# Mutating a minibinder against a Vibrio YhcH/YjgK/YiaL family protein

The target is a Vibrio protein of the YhcH/YjgK/YiaL family, possibly represented here by a single domain. The site combines an exposed strand with neighbouring loops rich in charged residues, and an 83-residue minibinder meets it mainly through its first strand and its helix. All structures and binding effects described here are computed, and none is measured.

Target sequence: MLSGNINHLDRLSYVDNRIHDYVLKSVALAKENQEDGKFEINGDDVFLILVTAMTEPAVHRKSEIHYNYIDIQLLLKGDEVFGISGYTEAEYLDKEFENDVCFLPEIENEDFVTLHEGDFVIFYPGEAHRPLCSAGDSPQQIRKAIIKIHTRIFR

Starting binder sequence: RFEFEFDGDYELLYSISLSNQGVAAFLFRIEDDDGDYYVVVYVARDDDDPDDLDVYEYEFDDEDDAYELYSDFRDEIYIEYFR

Each variant is built on, and compared with, the current lead, which is initially the starting design. Mutations always refer to the binder.

## Y78D and Y81V

With the helix mutations Y78D and Y81V, predicted binding is essentially unchanged. Asp78 trades tyrosine's hydrogen bond to target Glu64 and packing on Phe103 for a salt bridge with target Arg61. Val81 packs against target Ile49, which tyrosine only grazes. Gains and losses may cancel, and neither mutation is kept.

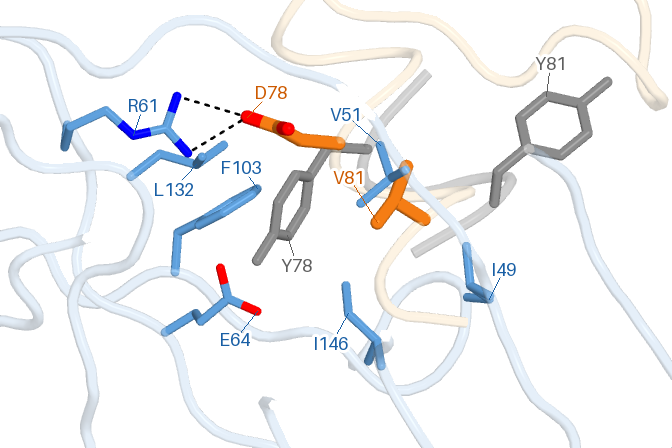
Y78D and Y81V near target Ile49, Arg61, Glu64 and Phe103, with old side chains gray, new ones orange and target residues blue. Each close-up shows one of several predicted models, with close polar atoms joined by dashes; the description keeps to bonds found in a majority of the models.

## D75P and F82N

The variant carrying D75P and F82N is predicted to bind worse and is discarded. In the lead, Asp75 pairs with target Lys62, and Phe82 rests on target Val51 and Ile146. The variant's pose is too uncertain to interpret, although proline could disturb the helix and asparagine may suit that nonpolar patch poorly.

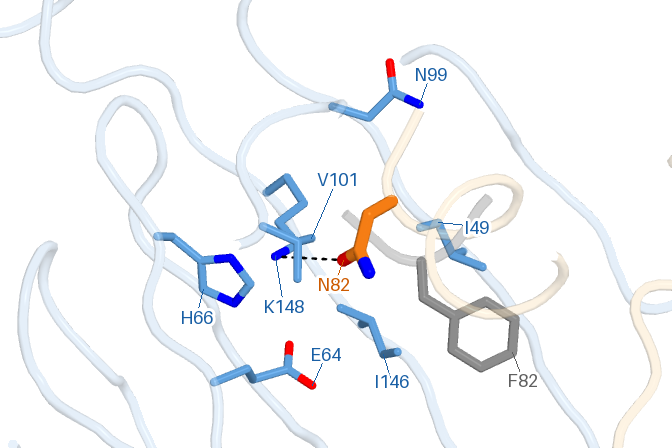
F82N among target Ile49, Val101, Ile146 and Lys148.

## S15L and S17Y

S15L and S17Y, both in the first strand, have a neutral predicted effect. The serines form backbone hydrogen bonds with target Met54 and Thr52, whereas their larger replacements pack on those residues instead. Packing apparently offers no advantage over strand pairing, and the serines stay.

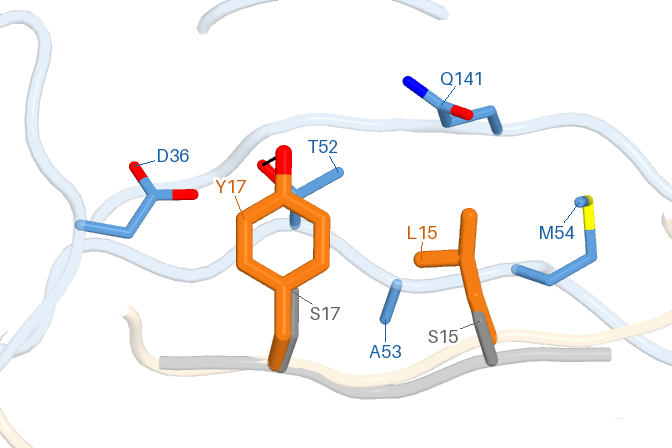
S15L and S17Y beside target Thr52 and Met54.

## S19H and I79Y

Combining S19H with I79Y leaves predicted binding about the same. Loop residue 19 advances from marginal contact to a hydrogen bond with target Glu35. In the helix, Tyr79 loses isoleucine's packing on target Phe103 but gains packing on Asn99 and Val101. The lead is retained.

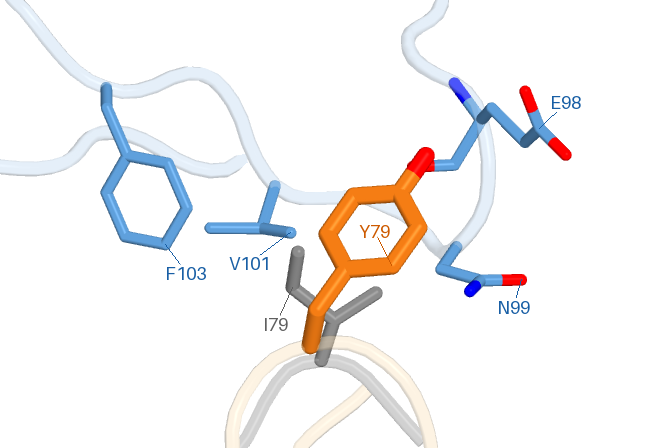
I79Y beside target Glu98, Asn99, Val101 and Phe103.

## I16T and Y78K

The predicted effect of I16T with Y78K is negligible, so neither is adopted. Strand residue 16 makes only glancing contact in either form. Lys78 replaces tyrosine's hydrogen bond to target Glu64 with a salt bridge and still lies against Phe103, plausibly an even exchange.

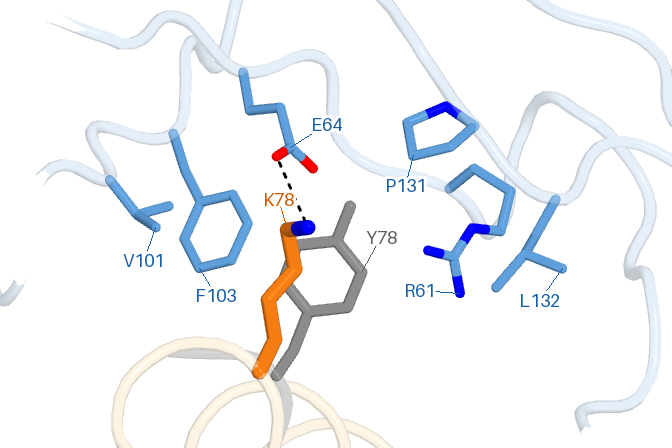
Y78K near target Arg61, Glu64 and Phe103.

## Y67K and E80R

Y67K and E80R, both in the helix, do not shift predicted binding. Tyr67 hydrogen-bonds to target Glu56 and packs on it and His60, while lysine substitutes a salt bridge to the former and a hydrogen bond to the latter. Residue 80 stays peripheral despite its reversed charge. Both mutations are dropped.

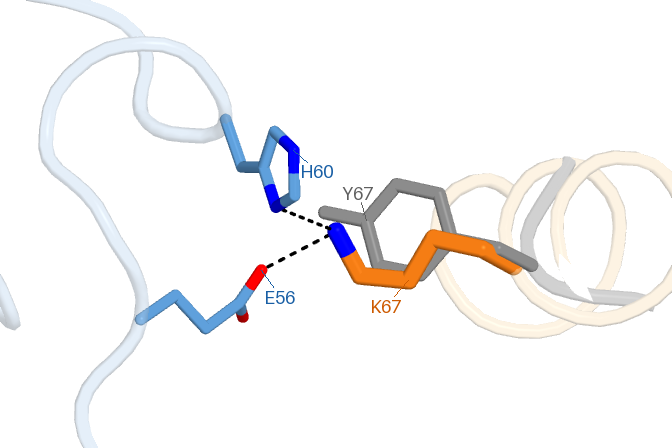
Y67K facing target Glu56 and His60.

## Y78R and I79R

With Y78R and I79R, predicted binding again matches the lead, which stands. The arginines form salt bridges with target Glu64 and Glu98, respectively. However, both give up packing on target Phe103, and Arg78 approaches the like-charged target Arg61, which may offset the new pairings.

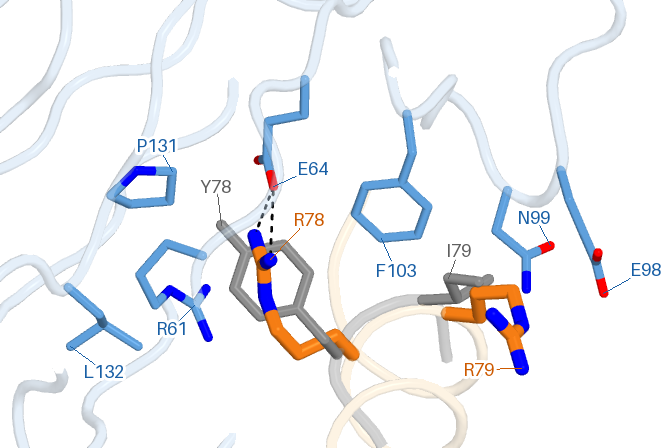
Y78R and I79R among target Arg61, Glu64, Glu98 and Phe103.

## Y14L and S15A

The strand mutations Y14L and S15A are predicted to be neutral and are set aside. Leu14 packs on target Glu56 and Pro139 as tyrosine does. Ala15 preserves the backbone hydrogen bond to target Met54 and adds packing there, suggesting that the serine hydroxyl is dispensable.

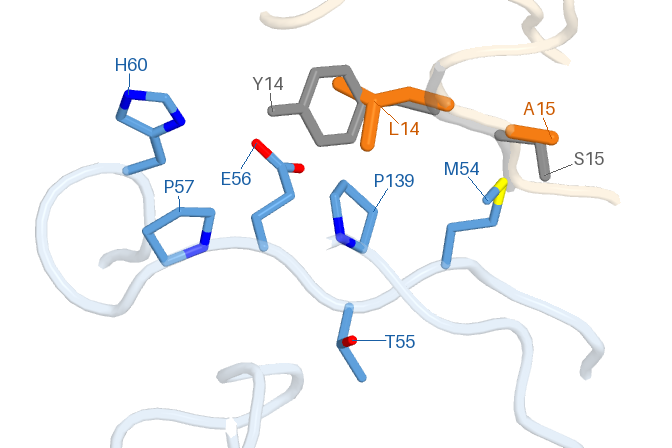
Y14L and S15A near target Met54, Glu56 and Pro139.

## N20L and Y67F

Predicted binding holds steady with N20L and Y67F. Leu20 keeps the loop's backbone hydrogen bond to target Asp36 and extends its packing to Phe39. Phe67 stays against target Glu56 and His60 but lacks tyrosine's hydrogen bond, so a gain may mask a loss. Neither is carried forward.

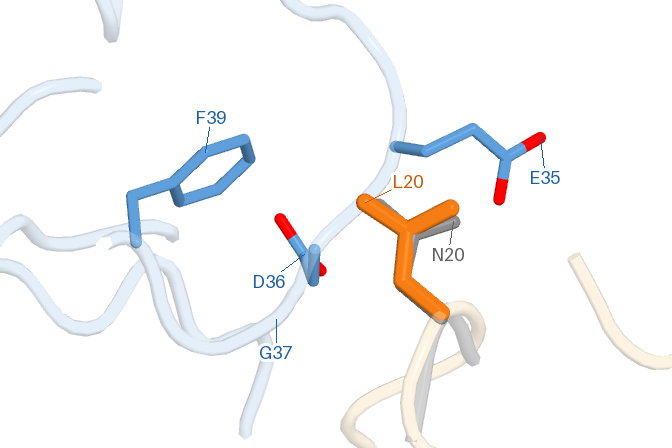
N20L beside target Glu35, Asp36, Gly37 and Phe39.

## Y14L and E80R

Pairing Y14L with E80R makes no appreciable predicted difference, and the lead remains. Leucine again reproduces tyrosine's packing on target Glu56 and Pro139, so an aromatic ring seems unnecessary. Arg80, like the glutamate, only brushes target Asn99.

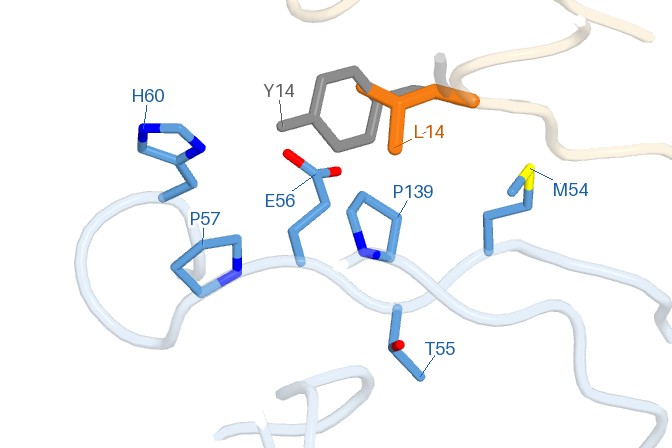
Y14L near target Glu56 and Pro139.

## Y14M and I79Y

For Y14M with I79Y, predicted binding is comparable to the lead's. Met14 adds target Met54 to tyrosine's packing partners. Tyr79 packs on target Asn99, Val101 and Phe103, but loses isoleucine's contact with Glu98 and its backbone hydrogen bond to Asn99. Both positions appear tolerant, and both revert.

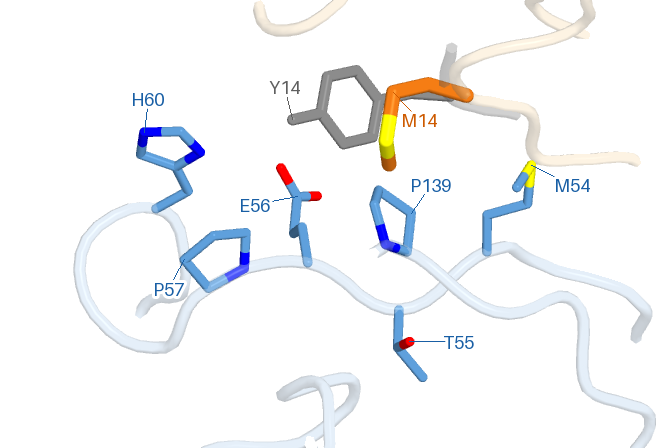
Y14M beside target Met54, Glu56 and Pro139.

## Q21M

The loop mutation Q21M has a positive predicted effect. Glutamine hardly reaches target Gly37 and Lys38, whereas methionine packs on Lys38, probably favoring the lysine's aliphatic stem. Elsewhere, binder Tyr67 gains a hydrogen bond to the backbone of target His60, and binder Asp75 meets target Phe103. This variant becomes the current lead.

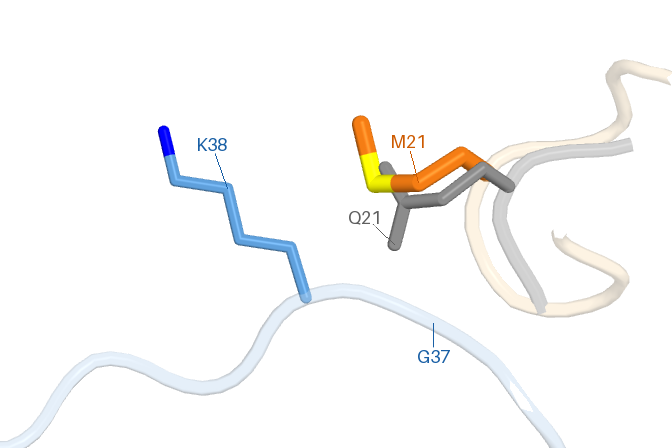
Q21M beside target Gly37 and Lys38.

## L18Y and Y81R

Adding L18Y and Y81R reduces predicted binding, so the lead is kept. In the strand, Tyr18 retains leucine's contact with target Val51 but shifts from Gly37 to Ile49, while residue 81 remains marginal. Binder Met21 also loses its packing on target Lys38, perhaps because the larger ring displaces the adjoining loop, although either mutation could be responsible.

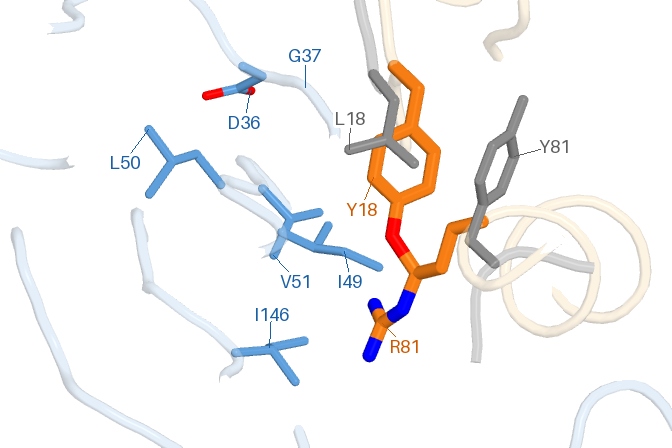
L18Y and Y81R near target Gly37, Ile49 and Val51.

## L18I and R83N

The variant with L18I and R83N is predicted to bind far better. Ile18 keeps leucine's packing on target Gly37 and Val51 and adds Asp36. At the C-terminus, Arg83 sits near the like-charged target Lys38, whereas Asn83 hydrogen-bonds to target Lys148, makes a backbone hydrogen bond to Asn99 and packs on Val101.

Relief of repulsion and a closer strand fit may both contribute, but their shares cannot be separated. Both mutations enter the current lead.

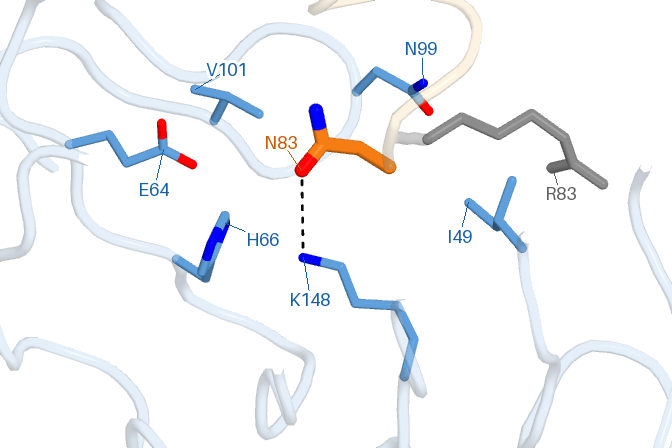
R83N near target Asn99, Val101 and Lys148, with the old binder laid onto the new pose.

## S17G and D75N

S17G with D75N leaves predicted binding much as it is, and neither is retained. Gly17 keeps the backbone hydrogen bond to target Thr52, which needs no side chain. Asn75 gives up aspartate's salt bridge with target Lys62, suggesting that this pairing contributes little.

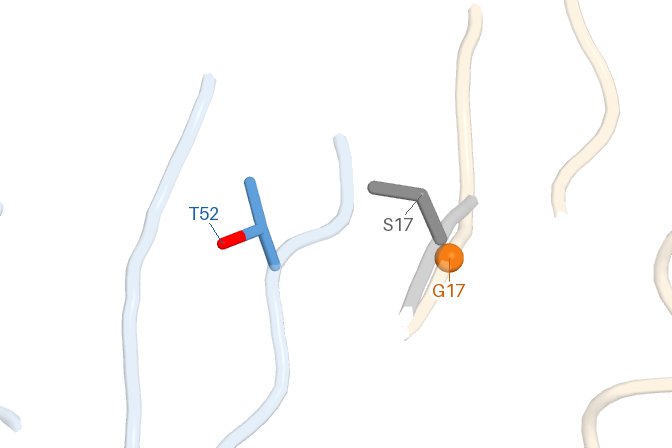
S17G opposite target Thr52.

## Y70H and N83W

With Y70H and N83W, predicted binding is sharply reduced, and the variant is discarded. Helix residue 70 loses only a faint contact with target Glu56. Trp83 packs on target Asn99 but forfeits asparagine's hydrogen bonds and its contact with Val101. The bulky terminal residue is the likelier cause, though it is not tested alone.

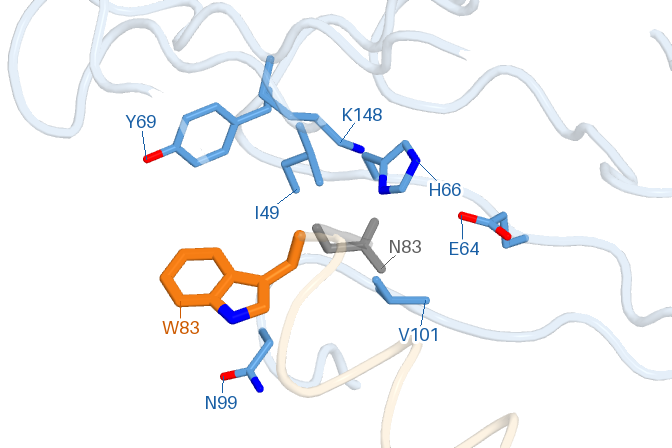
N83W among target Asn99, Val101 and Lys148.

## Y78E and F82L

Y78E together with F82L improves predicted binding and becomes the current lead. Glu78 abandons tyrosine's hydrogen bond and packing for a salt bridge with target Arg61, despite lying near the like-charged Glu64. Leu82 keeps phenylalanine's contacts with target Val51 and Ile146 but not Ala53, while binder Ile16 now packs on Val51.

The smaller leucine may let the strand settle closer. Asp78 makes the same salt bridge in an earlier variant without a net gain, so that pairing alone is an uncertain explanation.

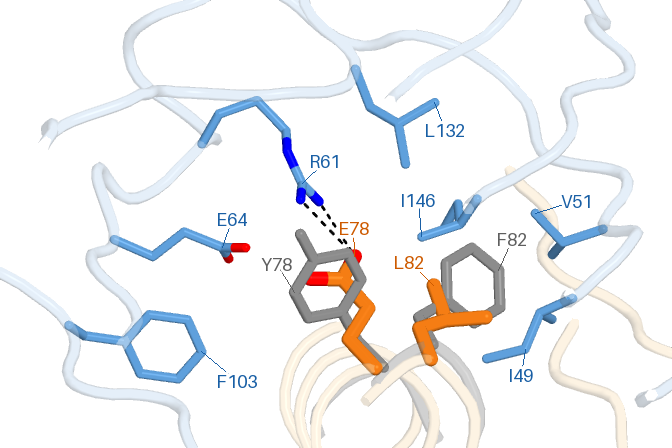
F82L and Y78E near target Val51, Arg61, Glu64 and Ile146.

## The resulting design

The best design carries L18I, Q21M, Y78E, F82L and R83N. It is predicted to bind far better than the start, with a confidently modelled interface.

Final binder sequence: RFEFEFDGDYELLYSISISNMGVAAFLFRIEDDDGDYYVVVYVARDDDDPDDLDVYEYEFDDEDDAYELYSDFRDEIEIEYLN

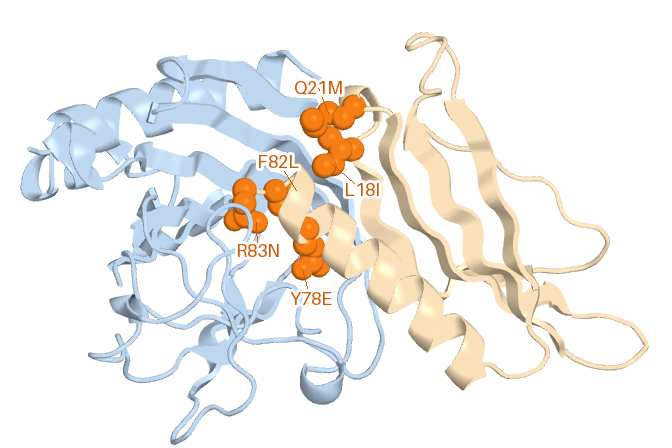
The final complex, with the target pale blue, the binder pale orange and the mutated side chains as orange spheres.

## What the target favors

The predictions favor a strand and loop whose backbone, at binder positions 15, 17 and 20, pairs with target Met54, Thr52 and Asp36, with considerable freedom in those side chains. Nonpolar contacts surround this pairing: binder Ile18 and Leu82 cover target Val51, Leu82 also meets Ile146, and Met21 lies against Lys38. Binder positions 14 and 79 tolerate several sizeable side chains.

A compact, neutral hydrogen-bonding residue is favored at position 83, beside target Lys148, and glutamate at 78 can pair with target Arg61. Simply adding salt bridges along the helix brings no dependable predicted gain. Best avoided are tyrosine at 18 with arginine at 81, proline at 75 with asparagine at 82, and above all tryptophan at 83 with histidine at 70, each tested only as a pair.